# Mutating an antibody against a bleomycin resistance protein

The target was a bleomycin resistance protein from Burkholderiales. Its site centred on a long loop, flanked by helices and strands.

Target sequence: MHLDHPIPILRIFSIPLAESFYLDFLGFEKRWEHRFEPDLPLYTEIARDNLVLHLSEHYGDGTPGSAVFLPMEGIHEFQQTLIAQRASFARPGVEKASWGFTMDITDPFGNHLRFCERRHEHS

Starting antibody Fv: VH: QVKLVQSGAEVKKPGASVKVSCKASGYDFDDYFIAWVRQAPGQGLEWIGEIYPGHGDTNYAQKFQGRATMTADTSTSTVYMELSSLRSEDTAVYYCARIENDPAQMAVWGQGTTVTVSS VL: DIQMTQSPSSLSASVGDRVTITCQASQDIFLFLNWYQQKPGKAPKLLIYYTDNLESGVPSRFSGSGSGTDYTFTISSLQPEDIATYYCQQYLFIPWTFGGGTKVEIK

Computed backbone of the complex, before any changes:
């Protein structure tokens, strides 16, 4: 028996806004999307590198104020690519903590993305 | 308490340059953008640009590209905005403001620096 | 650049009146809109961020609403200390842009 990495499900309320934020601003790629009918809620999988997320318009698929912890490498480089953009969905700083560097971004729907580049001596 | 304190009033002739300072205190200077906004007499607010002191990256409104230069000195927690080739229409009060990380907003402002350009 | 059209440019009202100021963006700004108050000789003061969130310490008589391109700022019962110029500002895309301002006076 083998459990794989979790895939967070994030609640969204606007497809154009979610695509602008996750695809255009954060640089995710859409892998697939699903609706049972054209007028029903969208459910979609997005990814960047090894990070996979699901975005859902479905009622009950998210909790307001929920956060996801997102381990990564190259957080300063990532922050630079975000702040160089014309879009200003967030103006995140990179904060130093005892366990590494952190960068917190809240999406337009209230989902908290907590990126962290961990210090190797604490791993 | 977060505080931004700006340099004093300046009087300049057309064609000169001006350099306004904004000294920050009460927070981690390197971690927040500082914006510059100006206001000509009797007129509205105009965003000039921003700087991230942590690595010195800047963004300028197109109108100011090539004339405005923003720098940061992390040892003194001070941001500078230099405006070159001054004209009479650059007469304004110049404000610095800290941009909050999330959501992005300008909640803390400097007191303003009056720059007067006249012959 | 996103153009912000604010109206009216000035208004006069009596103490206790409901005051309404509007802003129209040249494109959808997805609620990325702030409202500022500015008194003569002072820096702007943030009142409302993300369309309808009151900044800490701002009286509840101030409110914001809107969506898409159309946004509204309301003072439910005008007070003498509310004499100021009010500005909307979009922050979805740099350059950040302001409305032209609305000067509010007491009759």
């Amino acid at each position: 028996m083998h459990l794989d990495h979790p895939i967070p499900i994030l609640r969204i309320f606007s497809i154009p806004l979610a695509e602008s934020f996750y695809l255009d601003f954060l640089g995710f790629e859409k892998r697939w999307e699903h609706r049972f009918e054209p007028d029903l809620p969208l459910y979609t999988e997005i990814a960047r590198d090894n990070l996979v997320l699901h975005l859902s318009e479905h009622y009950g698929d998210g909790t307001p104020g929920s956060a996801v912890f997102l381990p990564m490498e190259g957080i300063h480089e990532f922050q630079q690519t975000l702040i160089a953009q014309r879009a200003s969905f967030a103006r995140p700083g990179v904060e130093k903590a005892s366990w590494g560097f952190t960068m917190d971004i809240t999406d337009p729907f209230g989902n908290h993305l907590r990126f962290c580049e961990r210090r190797h001596e604490h791993s | 308490q977060v505080k931004l304190v700006q340099s004093g009033a300046e009087v300049k002739k057309p064609g000169a340059s001006v350099k306004v300072s904004c000294k920050a205190s009460g927070y981690d200077f390197d971690d927040y953008f500082i914006a510059w906004v100006r206001q000509a007499p009797g007129q509205g607010l105009e965003w000039i640009g921003e700087i991230y002191p942590g690595h010195g990256d800047t963004n300028y409104a197109q109108k100011f590209q090539g004339r405005a230069t923003m720098t940061a000195d992390t040892s003194t927690s001070t941001v500078y905005m230099e405006l070159s080739s001054l004209r009479s229409e650059d007469t304004a009060v110049y404000y610095c403001a800290r941009i909050e990380n999330d959501p992005a907003q300008m909640a803390v402002w400097g007191q303003g620096t009056t720059v007067t350009v006249s012959s | 650049d996103i153009q912000m059209t604010q109206s009216p440019s000035s208004l006069s009202a009596s103490v206790g009146d409901r005051v309404t100021i509007t802003c129209q963006a040249s494109q959808d700004i997805f609620l990325f809109l702030n409202w500022y108050q500015q008194k003569p000789g002072k820096a702007p003061k943030l009142l409302i961020y993300y369309t309808d969130n009151l900044e800490s310490g701002v009286p509840s008589r101030f409110s914001g609403s809107g969506s898409g391109t159309d946004y509204t700022f309301t003072i439910s019962s005008l007070q003498p200390e509310d004499i100021a110029t009010y500005y909307c500002q979009q922050y979805l895309f740099i350059p950040w842009t302001f409305g032209g301002g609305t000067k509010v006076e007491i009759k």

All structures and binding outcomes here were computed, and none was measured. Numbering runs sequentially along each chain. Antibody residues are marked heavy or light; unmarked residues belong to the target. Each round was compared with the reference, the best design up to that point.

## 1. Light F93D and I94W

Light F93 rested against R86 and A87, while light I94 touched R86 and hydrogen-bonded to it through its own backbone. The pair of mutations was predicted to be very harmful and was dropped. No reliable binding pose emerged. Removing an aromatic ring and adding bulk next door may have disturbed the backbone pairing.

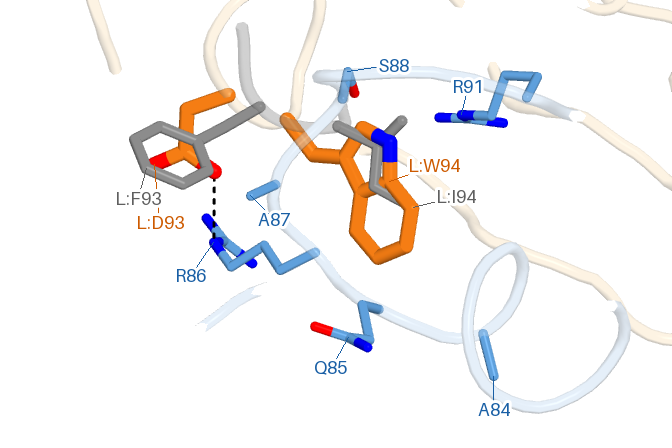
Light I94W and F93D near target R86, A87 and S88, with old side chains gray, new ones orange and target residues blue. Only one of the repeated predictions is pictured each time, with dashes for its possible hydrogen bonds; the text goes by what most predictions agree on, which may be fewer bonds.

## 2. Heavy F33M, light F93I and I94R

Heavy F33 lay against I83 and R91, light F93 against R86 and A87, and light I94 against R86. This combination was also predicted to be very harmful, and its pose was uncertain. An arginine beside R86 could have been repelled, although no single mutation could be blamed.

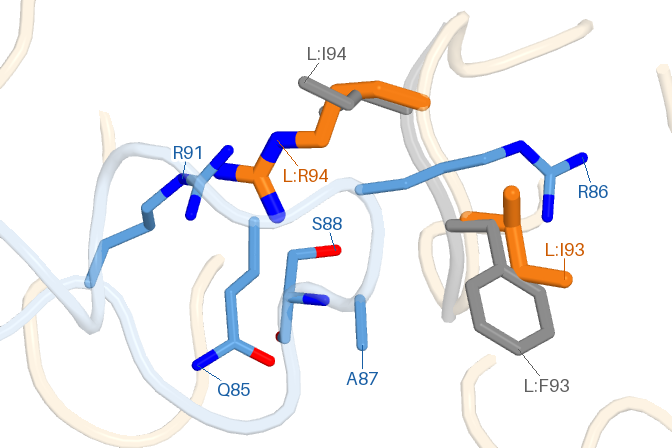
Light I94R and F93I, overlaid on the reference pose near target R86 and A87.

## 3. Heavy D57Q and A104L, light Y50I

Heavy D57 touched I83, heavy A104 touched R91, and light Y50 hydrogen-bonded to the P108 backbone. The mutations were predicted to be harmless but brought no gain, so the reference stayed.

Heavy Q57 met A84 and heavy L104 reached S88 as well as R91. Light I50 made no lasting contact, and heavy Y52 lost its hold on Q79, G93 and V94. Gains and losses perhaps cancelled.

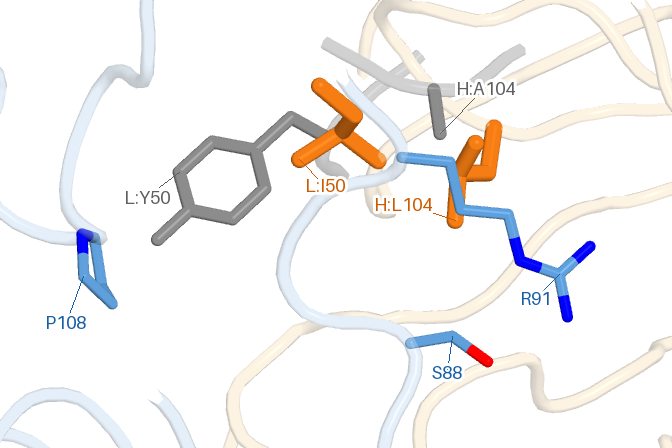
Heavy A104L and light Y50I with target S88, R91 and P108.

## 4. Heavy D102L, light F30Y and I94T

Heavy D102 hydrogen-bonded to T106, light F30 leaned on L17, and light I94 paired with the R86 backbone. Predicted to be very harmful, the set was discarded. It gave no dependable pose. One possible cause was that a leucine side chain cannot replace aspartate's hydrogen bonds.

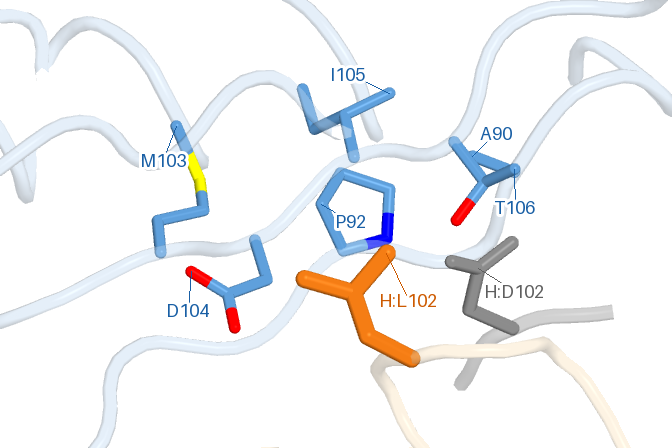
Heavy D102L beside target D104, I105 and T106.

## 5. Heavy E100Q and D102N

Heavy E100 only grazed R91, whereas heavy D102 hydrogen-bonded to T106. Turning both acids into amides was predicted to be helpful, and the variant became the reference.

Heavy N102 kept the T106 bonds, and heavy Q100 had no persistent contact. Heavy N101 gained a hydrogen bond to the R91 backbone, while heavy D31 came against the similarly charged E95. Shedding negative charge may have suited a surface carrying E95 and D104.

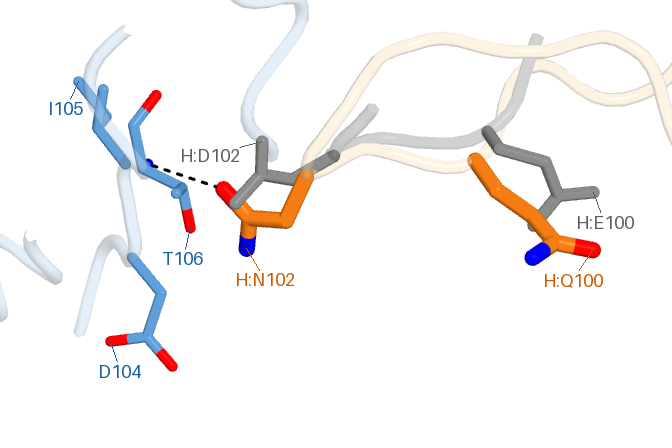
Heavy D102N and E100Q with target D104, I105 and T106.

## 6. Heavy Q100E

Heavy Q100, which had no stable target partner, reverted to glutamate. The reversal was predicted to be harmful, so glutamine stayed.

Heavy E100 brushed R91, and heavy N102 gained a bond to the D104 backbone, but heavy N101 lost its bonds to R91 and D104. This isolated a benefit of glutamine, probably acting through charge or loop shape.

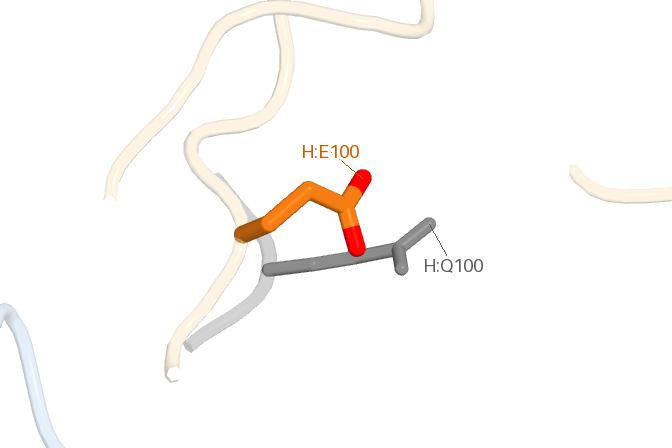
Heavy Q100E, with no target residue near enough to be drawn.

## 7. Heavy Y32I and N102G

Heavy Y32 skimmed E95, and heavy N102 hydrogen-bonded to T106. Together the mutations were predicted to be harmful and were not kept.

Heavy I32 held no regular contact, heavy G102 merely brushed F89 and A90, and heavy N101 let go of R91. The missing T106 bonds and glycine's flexibility were plausible causes.

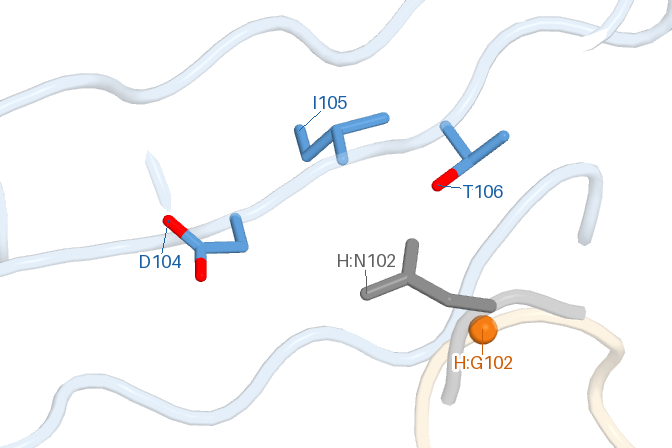
Heavy N102G beside target D104, I105 and T106.

## 8. Heavy N102Q, light F32A

Heavy N102 bonded to T106, while light F32 sat against F89 and P108. This pair was predicted to be very harmful. Its pose was unresolved, but the longer amide may have fitted poorly, and alanine may have left a gap where the ring had been.

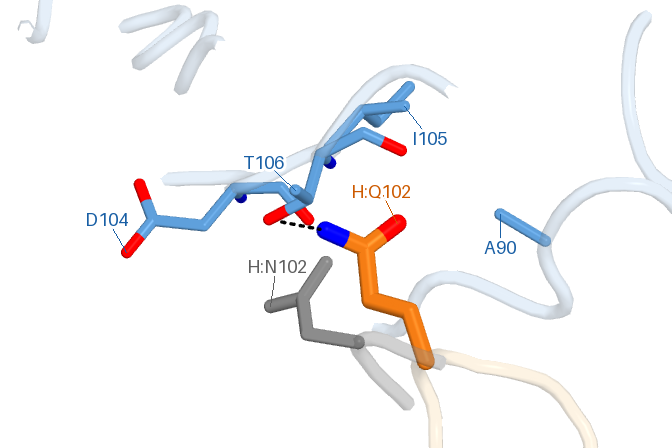
Heavy N102Q near target A90, D104 and T106.

## 9. Light L92F

Light L92 touched F89 and used its backbone to hydrogen-bond with S88. This mutation alone was predicted to be very harmful, leaving no trustworthy pose. Phenylalanine preserved the hydrophobic character, so its larger, rigid ring probably did not fit so close to the target backbone.

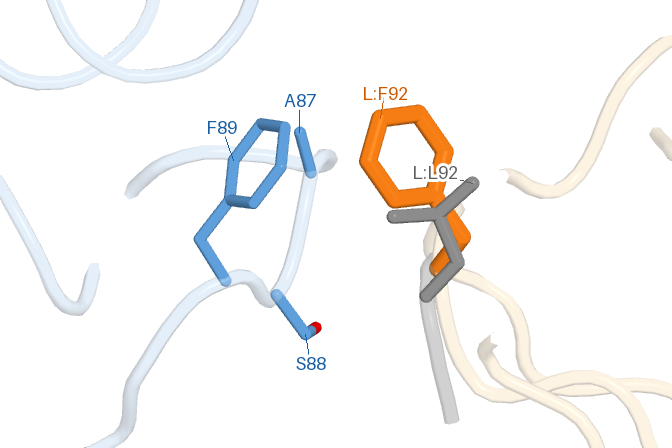
Light L92F beside target A87, S88 and F89.

## 10. Heavy Y32W, Y52F and I99F

Heavy Y32 grazed E95, and heavy I99 contacted R91. Heavy Y52 lay on Q79 and G93 and hydrogen-bonded to the V94 backbone. The three mutations were predicted to be very harmful, and the antibody could not be placed reliably. Losing the hydroxyl that bonded to V94, or crowding R91, might have been responsible.

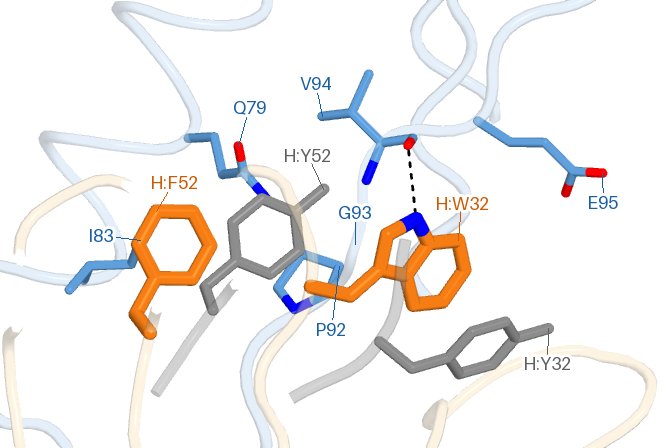
Heavy Y52F and Y32W near target Q79, G93, V94 and E95.

## 11. Heavy F33D, light L92W and W96S

Heavy F33 covered I83 and R91, light L92 engaged S88 and F89, and light W96 hydrogen-bonded to S88. Replacing them was predicted to be very harmful, with no convincing pose. Tryptophan at light 92 may have repeated the crowding suspected in round 9, although two aromatic side chains were also removed.

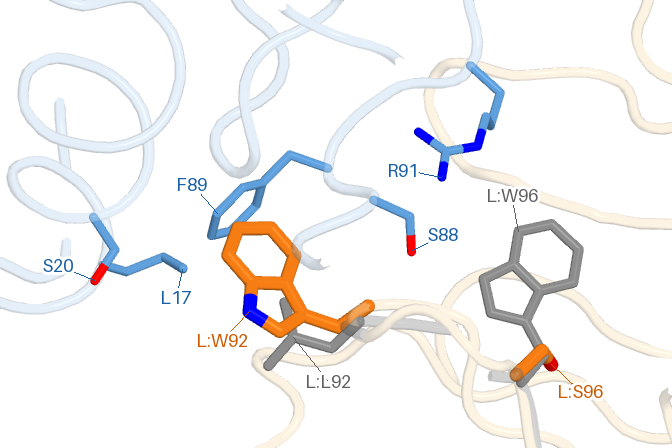
Light L92W and W96S, overlaid on the reference pose near target S88, F89 and R91.

## 12. Heavy E50Y, H55Y and N59E

Heavy E50 formed a salt bridge with R91. Heavy H55 bonded to Q79 and touched Q80, and heavy N59 bonded to the I83 backbone. The set was predicted to be very harmful, so the round 5 design remained the reference. Without a settled pose, the lost salt bridge was only a likely suspect.

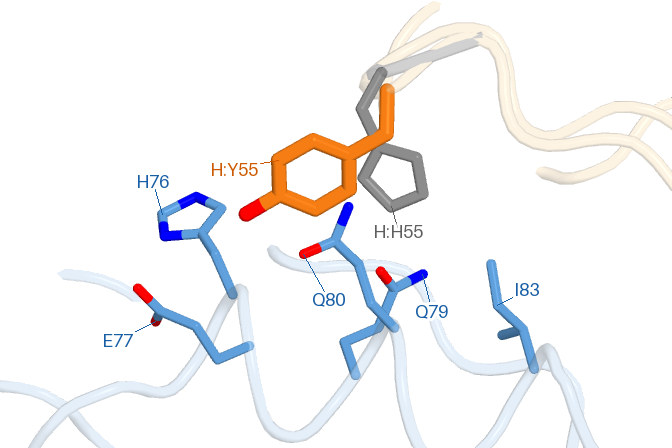
Heavy H55Y, overlaid on the reference pose near target Q79, Q80 and I83.

## 13. Heavy N101R

Heavy N101 hydrogen-bonded to the backbones of R91 and D104 and touched R91 and P92. Arginine was predicted to be harmless but no better, and was not adopted in this round.

It kept the P92 contact and formed a salt bridge with E95. Heavy N102 picked up a D104 backbone bond, while light I94 lost a bond to R86. The new interactions apparently just offset those given up.

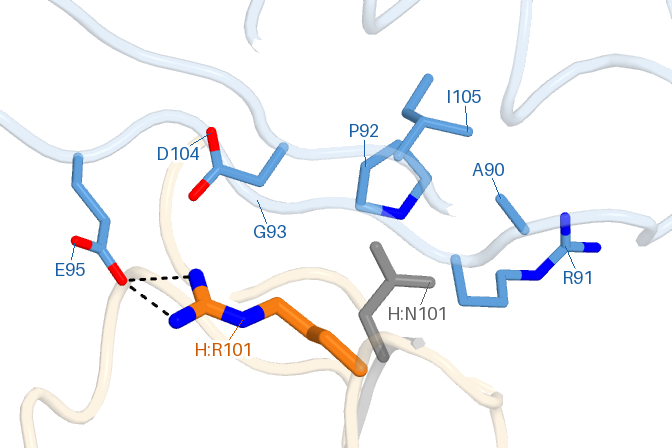
Heavy N101R among target R91, P92, E95 and D104.

## 14. Light F30M

Light F30 rested on L17 in a target helix. Methionine was predicted to be helpful and entered the reference.

It reached both L17 and S20, suggesting that a flexible side chain followed the helix surface better than a ring. Elsewhere, heavy N102 gained a D104 backbone bond and light F32 lost contact with P108.

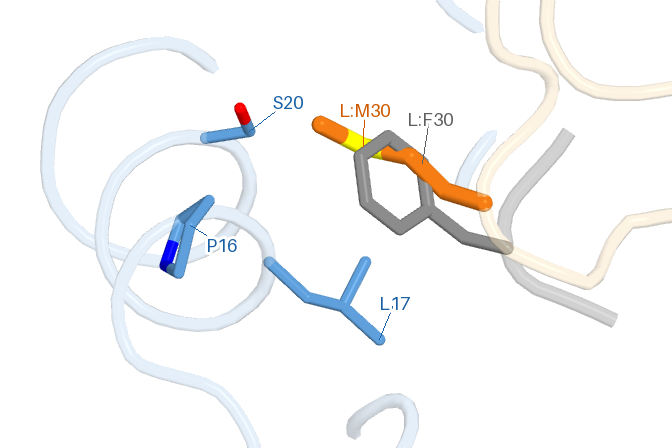
Light F30M beside target P16, L17 and S20.

## 15. Heavy D31N and N101R, light Y91S

Heavy D31 sat against the like-charged E95, heavy N101 now touched only P92, and the light Y91 backbone bonded to S88. The combination was predicted to be helpful and became the reference.

Heavy N31 only skirted G93, V94 and E95, while heavy R101 kept P92 and formed a salt bridge with E95. Light S91 preserved the S88 bond, and light Y50 settled against P108. Since arginine alone had been neutral, relieving the repulsion at E95 may have let its salt bridge pay off, though these mutations were not separated here.

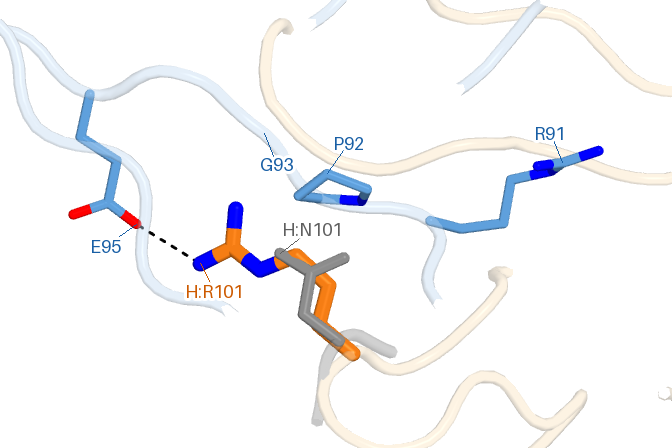
Heavy N101R with target R91, P92, G93 and E95.

## The resulting design

The round 15 design was the best overall and was predicted to bind far better than the start. It carried heavy D31N, E100Q, N101R and D102N, with light F30M and Y91S.

Final sequence: VH: QVKLVQSGAEVKKPGASVKVSCKASGYDFDNYFIAWVRQAPGQGLEWIGEIYPGHGDTNYAQKFQGRATMTADTSTSTVYMELSSLRSEDTAVYYCARIQRNPAQMAVWGQGTTVTVSS VL: DIQMTQSPSSLSASVGDRVTITCQASQDIMLFLNWYQQKPGKAPKLLIYYTDNLESGVPSRFSGSGSGTDYTFTISSLQPEDIATYYCQQSLFIPWTFGGGTKVEIK

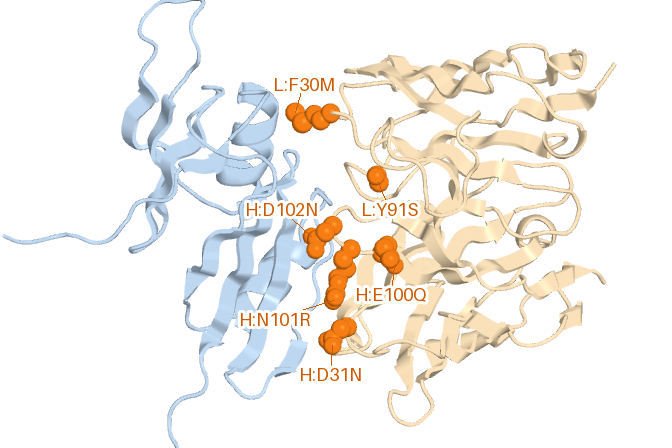
The whole final complex, with the target pale blue, the antibody pale orange and side chains differing from the start as orange spheres.

## What this target wanted

The predictions favored preserving the grip on the central loop. Light 91, 92 and 94 supplied backbone bonds to S88 and R86, supported by aromatic light F32, F93 and W96. Acidic heavy E50 paired with R91, surrounded by hydrophobic heavy F33 and I99, while heavy Y52 bonded to V94.

Around this core, they favored neutral amides at heavy 31, 100 and 102, with asparagine at 102 bonding to T106. Flexible methionine suited light 30, and arginine at heavy 101 faced E95 in the best combination. They argued against an acid at heavy 100 and aromatic bulk at light 92. Replacing light I94 or putting leucine, glycine or glutamine at heavy 102 also looked risky, though these changes were tested only alongside others.